# A nanobody against a Bacteroidota VapC toxin

The starting design was a 118-residue nanobody (VHH) modelled against a VapC family toxin from a type II toxin-antitoxin system of Bacteroidota. Every structure and binding outcome here was computed, not measured.

Target sequence: MSGNKLLVDTNILIYFLKGESTVVEFLKDKEIFISFITELELLVFPTNNISEETLIKSLIANCRIIQYNEEIKKLTIEIRRNTKVKLPDSIVAATSIFLSIPLVSADKGFSRLKLGNTLIMDLG

Starting design: QVQLQESGGGLVQAGGSLRLSCAGSGRTDSLLNMAWFRQAPGKEREFVSSIFVDDGNTVYRDSVKGRFTIARDNAANAVYLQMNSLKPEDTAVYYCAAVDEETIERYWGQGTQVTVSS

Folding the sequences together gives this model.
């Protein structure tokens, strides 16, 4: 198991941006990977000013962004056809499988996918 | 631009052992991981095991845990799969693979046949 590499979904990163202490401490000193879907979701996230926009862009710049490829596409299709997981989440789960990196999420729905290393955070 | 060459496959009786080798060449200085996959006749290619280049951490498919061991020789740019307690259901073509850390593309070897007879 890669102890320092994590794939993180959008909700976890929003908690991070809001300063939620459990998330901030957990992600400390980790190499953070995100799906291109997560990058898009962060970039369209509503902001009130240039400071917030700059913070989101800075966060993205500290992540490794994983683009679409044919293997991720195949895995996404399999997950979407065999579960009720929505398409964006299927892409995130497929990316975790492709890289063999734990998926960190607050969505308990991911635990049903047998990813082996899904880390579900209980954030209230 | 990564080239992978497998060796060590063959015919073995159930309960026996084989050691697969995979030599990497080309642009091997930016790999994220190296891995073994396998494909049985009529089945989809499936993950077997991987090892991360930077920290040596390993991942195994549940069905091979405790029986297979992946290891990497950094100096030789090689990865090995020690397969013990082999079962007929392990019969497959075994593929070496590597993921480039910068492009996040997977490169494949040509495969080596492993046949486990009962």
């Amino acid at each position: 198991m890669s102890g320092n590499k994590l794939l993180v979904d959008t909700n976890i990163l929003i908690y991070f941006l809001k300063g939620e202490s459990t998330v901030v401490e957990f992600l400390k000193d980790k190499e953070i990977f995100i799906s291109f879907i997560t990058e898009l979701e962060l970039l369209v996230f509503p902001t009130n000013n240039i400071s917030e926009e700059t913070l989101i862009k800075s966060l993205i710049a500290n992540c490794r962004i994983i683009q679409y490829n044919e293997e991720i596409k195949k895995l996404t299709i399999e997950i979407r056809r065999n579960t009720k997981v929505k398409l964006p989440d299927s892409i995130v789960a497929a990316t975790s499988i492709f890289l063999s990196i734990p998926l960190v999420s607050a969505d308990k729905g991911f635990s049903r996918l047998k990813l082996g290393n899904t880390l579900i955070m209980d954030l209230g | 631009q990564v080239q992978l060459q497998e060796s060590g496959g063959g015919l073995v009786q159930a309960g026996g052992s084989l050691r697969l080798s995979c030599a990497g060449s080309g642009r091997t200085d930016s790999l994220l991981n190296m891995a073994w996959f396998r494909q049985a006749p009529g089945k989809e290619r499936e993950f077997v095991s991987s090892i991360f280049v930077d920290d040596g951490n390993t991942v195994y498919r549940d069905s091979v845990k405790g029986r297979f061991t992946i290891a990497r020789d950094n100096a030789a740019n090689a990865v090995y799969l020690q397969m013990n307690s082999l079962k007929p259901e392990d019969t497959a073509v075994y593929y070496c693979a590597a993921v480039d850390e910068e492009t996040i593309e997977r490169y494949w070897g040509q495969g080596t046949q492993v046949t486990v007879s009962s």

Residues are numbered sequentially along each chain, not by an antibody scheme. The binder's CDR1 and CDR2 loops sat around target Lys5, which touched binder Leu32 and Phe52 and formed a salt bridge with binder Asp54. In CDR3, Ile104 lay against target Ile66 and Phe98, while Arg106 reached target Glu71 and Phe98. Framework Glu44 paired with target Lys74.

## CDR2 and the target's N-terminus

The variant D54G/N57Q replaced binder Asp54, the partner of target Lys5, and binder Asn57, which rested on target Met1 and Ser2. For this variant, predicted binding deteriorated. No reliable pose emerged. Losing the salt bridge may have mattered, but the mutations were not separated.

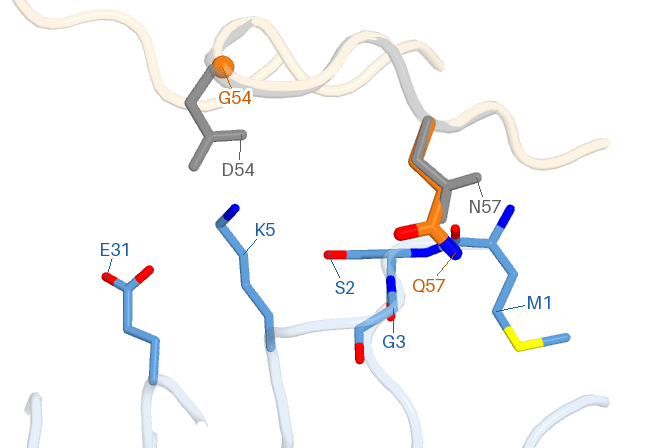
D54G/N57Q laid onto the earlier pose, with old side chains gray, new ones orange, and target Met1, Ser2, Gly3, Lys5 and Glu31 blue. Only one of the repeated predictions is pictured each time, with dashes for its possible hydrogen bonds; a bond that most other predictions lack is treated as absent in the text.

## CDR3 near target Phe98

V99I lengthened binder Val99, which had no consistent contact with the target. With V99I in place, the target was predicted to be engaged far better than by the starting design, and this became the best design so far. Ile99 reached target Phe98, and binder Asn57 gained a hydrogen bond to target Ser2. The extra carbon probably filled a gap beside the aromatic ring.

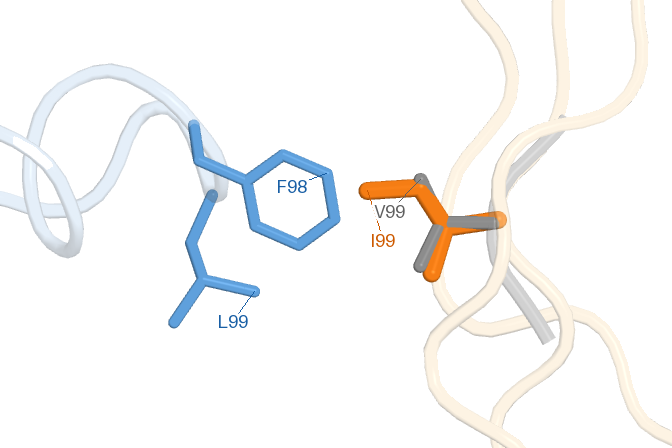
V99I beside target Phe98 and Leu99.

I99T put a small polar residue where binder Ile99 met target Phe98. Modelled binding deteriorated sharply versus the best design so far. Thr99 made no lasting contact, binder Glu44 lost its salt bridge, and binder Asn57 exchanged a hydrogen bond with target Ser2 for one with the backbone of target Gly3. Threonine was probably too short and polar for this spot.

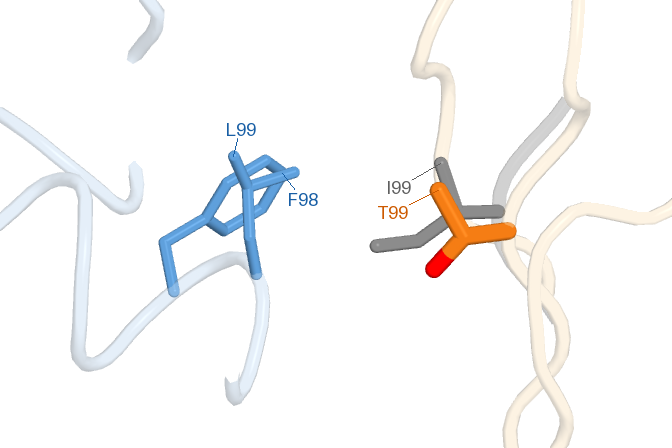
I99T beside target Phe98 and Leu99.

## The loops around target Lys5, Ile66 and Phe98

L32F/D55G changed binder Leu32, which leaned on target Lys5, and binder Asp55, which grazed target Asn4 and Lys5. The variant showed a large loss in predicted affinity. The pose shifted: Phe32 touched target Lys5, Leu99 and Ile101, Gly55 had no regular partner, and hydrogen bonds formed to target Ser100. Binder Phe52 and Asp54, however, let go of target Lys5, which may have outweighed the new contacts.

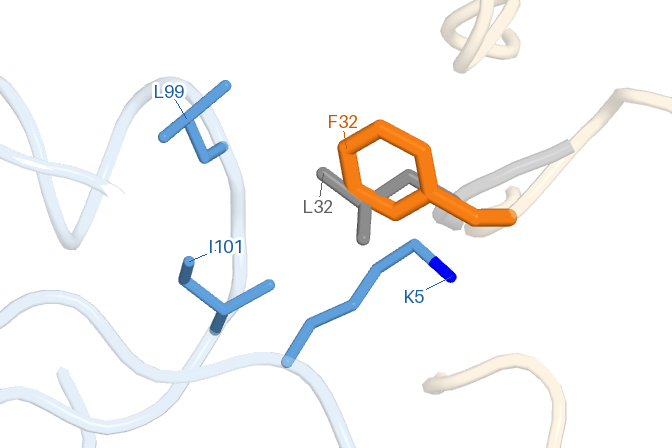
L32F with target Lys5, Leu99 and Ile101, the old binder laid onto the new pose.

F52I/R106W replaced binder Phe52, set against target Lys5, Ser100 and Ile101, and binder Arg106, which formed a salt bridge with target Glu71 and a hydrogen bond with the backbone of target Phe98. Binding was expected to deteriorate greatly. The nanobody could not be placed with confidence; the loss of either the Phe52 ring or the Arg106 charge could have been responsible.

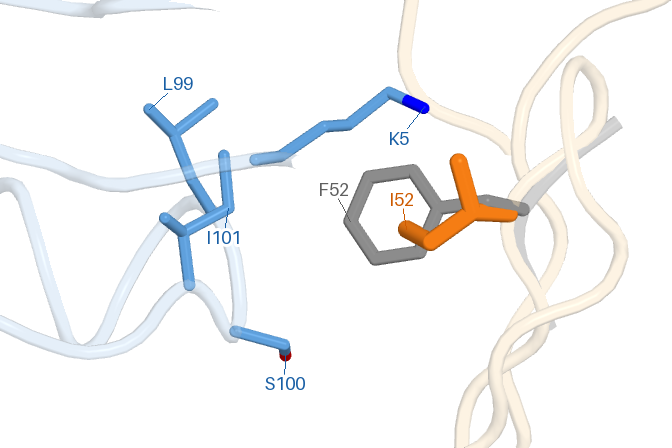
F52I laid onto the earlier pose, near target Lys5, Leu99, Ser100 and Ile101.

S30N altered binder Ser30, a CDR1 residue with no stable target contact. With S30N in place, the target was predicted to be engaged about as well as by the best design so far, and the mutation was not kept. Binder Asn57 lost a hydrogen bond to target Ser2, but Asn30 stayed outside the interface, which probably explains why it mattered little.

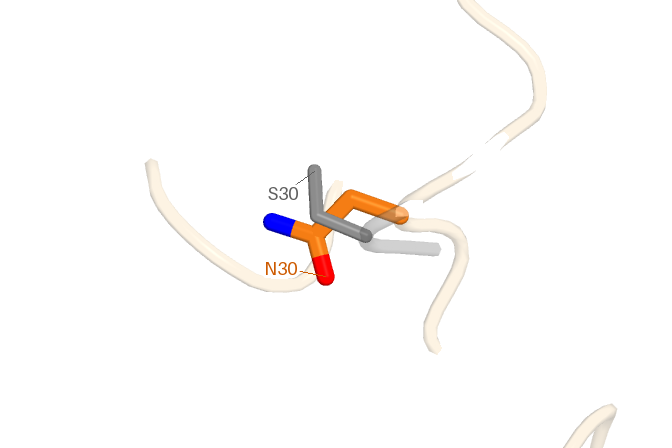
S30N, with no target residue near enough to draw.

N33V/I104V changed binder Asn33, hydrogen-bonded to the backbone of target Leu99, and binder Ile104, which covered target Ile66 and Phe98. Computed binding fell far below that of the best design so far. No convincing pose appeared. Valine cannot form side-chain hydrogen bonds and is shorter than isoleucine, so both sites may have suffered.

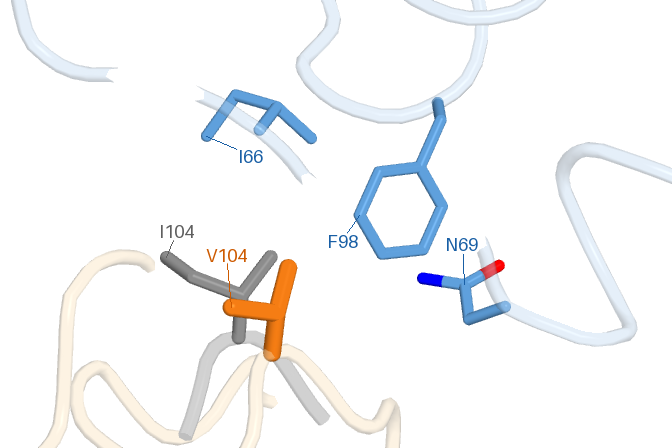
I104V with target Ile66, Asn69 and Phe98.

I99A cut binder Ile99, the neighbour of target Phe98, down to a methyl group. The result was a large predicted loss in affinity. The complex had no dependable pose, consistent with this position needing enough hydrophobic length to reach the ring.

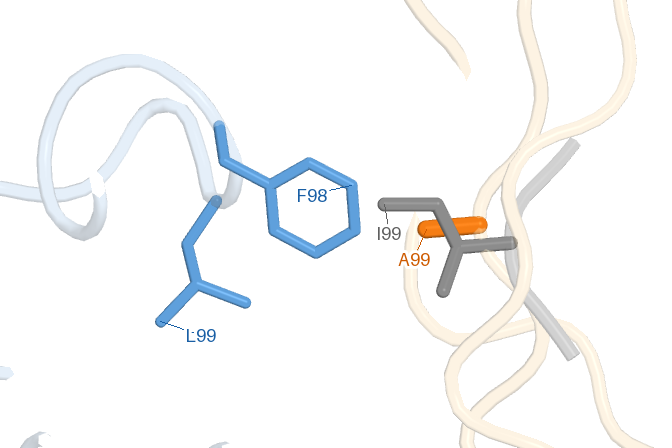
I99A beside target Phe98 and Leu99.

## Target Arg64 and the surrounding face

E101Y replaced binder Glu101, which only brushed target Arg64. For this variant, modelled binding worsened. Tyr101 did lie against the arginine, but that contact probably failed to make up for removing a negative charge near a positive one.

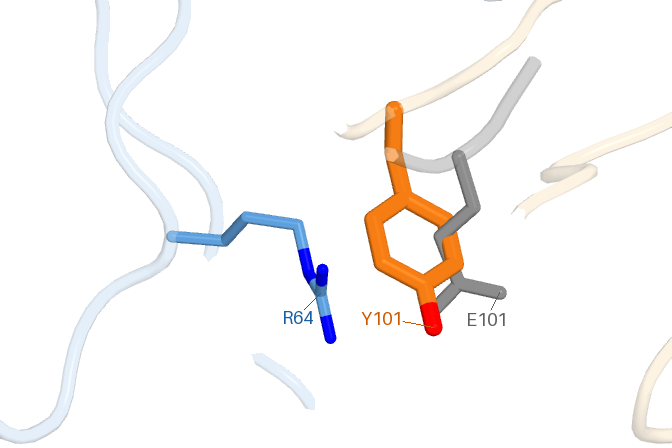
E101Y next to target Arg64.

L32W/I104V enlarged binder Leu32, beside target Lys5, and shortened binder Ile104, on target Ile66 and Phe98. With both in place, predicted engagement was far worse than for the best design so far. No trustworthy pose was found. Crowding by tryptophan and reduced packing by valine are both plausible causes.

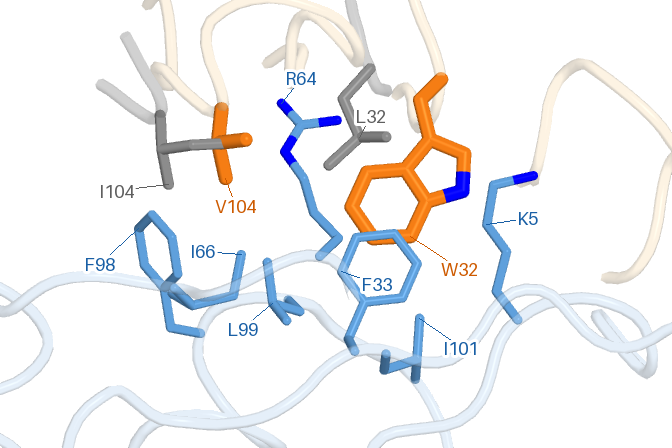
L32W/I104V among target Lys5, Phe33, Ile66, Phe98 and their neighbours.

N57E/E101D changed binder Asn57, which touched target Ser2 and Gly3 and hydrogen-bonded to the former, and binder Glu101, at the fringe of target Arg64. Predicted binding improved over the best design so far, and both mutations were carried forward. Glu57 touched target Gly3 and bonded to the backbone of target Asn4. Asp101 made a salt bridge and a backbone hydrogen bond with target Arg64. The backbone of binder Ile104 also bonded to target Asn69, although binder Asn33 lost its hydrogen bond and binder Glu44 its salt bridge. The shorter acid may have met the arginine more neatly, but neither mutation was tested alone.

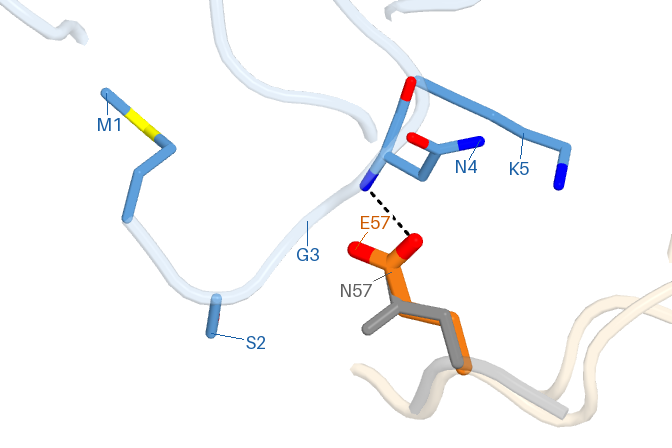
N57E along target Met1 through Lys5.

F52R/I99L replaced binder Phe52, then on target Lys5 and Ile101, and binder Ile99, on target Phe98. The variant showed a loss in computed affinity. In a shifted pose, Arg52 hydrogen-bonded to the backbones of target Ser2 and Ser100, while the new leucine touched target Phe98 and Leu99. Binder Phe47 left target Ser100, and binder Asp55 lost a salt bridge with target Lys5. The rearrangement may have cost more than it gained.

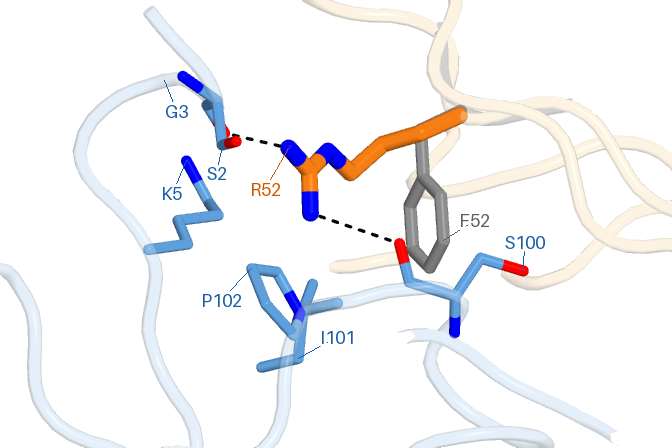
F52R near target Ser2, Lys5, Ser100 and Ile101, the old binder laid onto the new pose.

N33Q/I104H changed binder Asn33, by then only skimming target Leu99, and binder Ile104, which lay on target Arg64, Ile66 and Phe98. Binding was predicted to improve, and this became the best design so far. Gln33 hydrogen-bonded to the backbone of target Leu99. His104 retained the contacts with target Ile66 and Asn69 and bonded to the backbone of target Gln67, while binder Asp101 lost its backbone hydrogen bond. Both new side chains may have helped by satisfying exposed backbone groups.

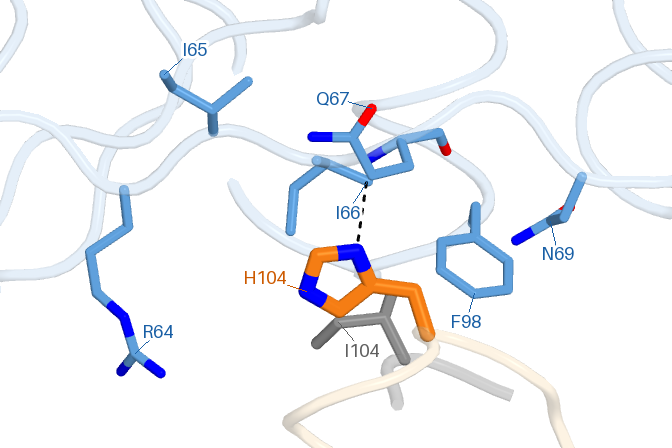
I104H with target Arg64, Ile66, Gln67, Asn69 and Phe98.

## CDR3 at target Glu71

R106Y replaced binder Arg106, which still held target Glu71 and Phe98. With tyrosine in place, modelled engagement was far worse than for the best design so far. No well-defined pose remained, probably because a neutral ring could not replace the salt bridge.

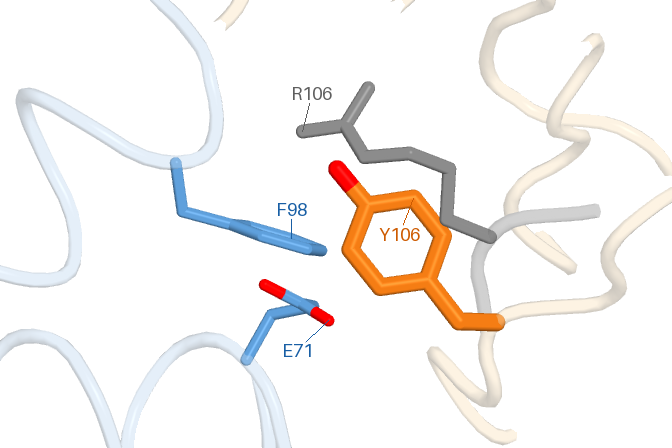
R106Y facing target Glu71 and Phe98.

R106L tried an aliphatic residue in place of the same arginine. Predicted binding deteriorated greatly versus the best design so far. The placement was again uncertain, suggesting that hydrophobic contact could not substitute for arginine's charge and hydrogen bonding.

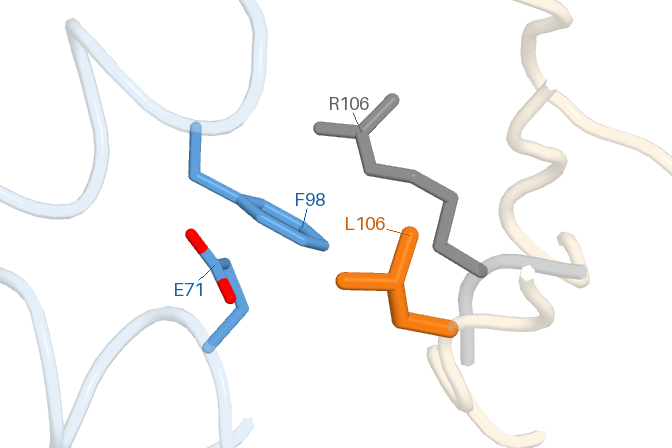
R106L facing target Glu71 and Phe98.

## CDR1 and CDR2 near target Phe33 and Leu99

Q33Y/D54Y replaced binder Gln33, bonded to the backbone of target Leu99, and binder Asp54, which bridged target Lys5 and Arg64 despite the like charge of target Glu31 nearby. The variant showed a large loss in expected affinity. Tyr33 touched target Leu99 and bonded to the backbone of target Phe98. Tyr54 touched target Lys5 and hydrogen-bonded to target Glu31 and Arg64, while binder Glu57 lost its bond to the backbone of target Lys5. The new contacts were perhaps poor substitutes for the salt bridges.

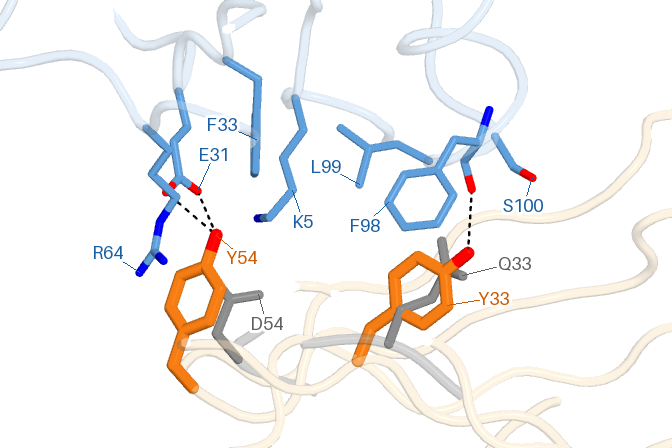
Q33Y/D54Y with target Lys5, Glu31, Arg64, Phe98 and Leu99.

L32K/Q33R changed binder Leu32, now against target Phe33, and binder Gln33, the backbone partner of target Leu99. For this variant, predicted binding was far worse. No credible pose resulted. The added positive charges may have been repelled by target Lys5 and Arg64, or suited the hydrophobic surroundings poorly.

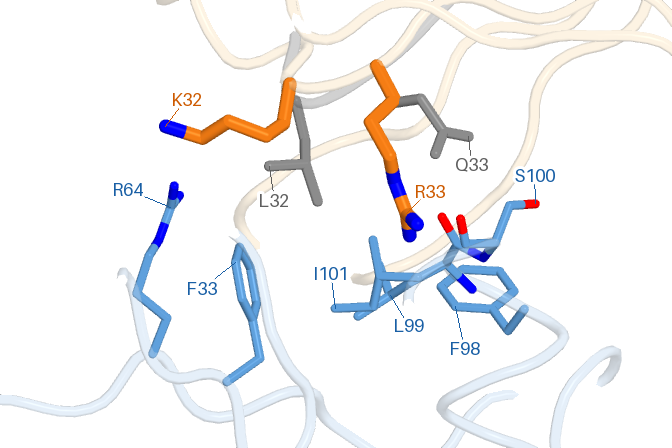
L32K/Q33R laid onto the earlier pose, near target Phe33, Arg64, Phe98 and Leu99.

## The whole interface

The best design overall carried N33Q/N57E/V99I/E101D/I104H. It was predicted to bind far better than the starting design, with a confidently modelled interface.

Final design: QVQLQESGGGLVQAGGSLRLSCAGSGRTDSLLQMAWFRQAPGKEREFVSSIFVDDGETVYRDSVKGRFTIARDNAANAVYLQMNSLKPEDTAVYYCAAIDDETHERYWGQGTQVTVSS

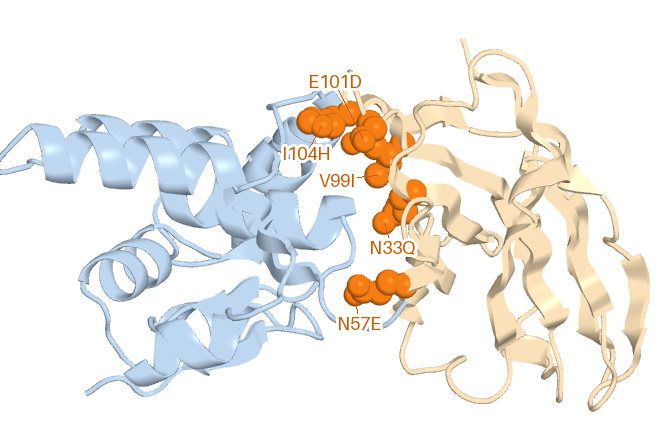
The final complex, with the target pale blue, the binder pale orange and the mutated side chains as orange spheres.

The predictions favor a binder that meets target Phe98 with isoleucine at binder position 99 and pairs target Glu71 with arginine at binder position 106. Single mutations support both choices. They also favor acidic residues at binder positions 54, 55, 57 and 101, facing target Lys5 and Arg64, and polar side chains that reach the target's backbone, as binder Gln33 and His104 did. Binder Leu32, Phe47 and Phe52 supply the surrounding packing. These latter preferences rest mostly on paired mutations or contacts alone, so they are less certain.

The predictions disfavor short side chains at binder position 99, neutral replacements for Arg106, and removal of those acids. Variants with aromatic or positive residues at binder positions 32 or 33 also fared poorly. Extra contacts were generally not favored when they came at the expense of charge pairing with target Lys5 and Arg64.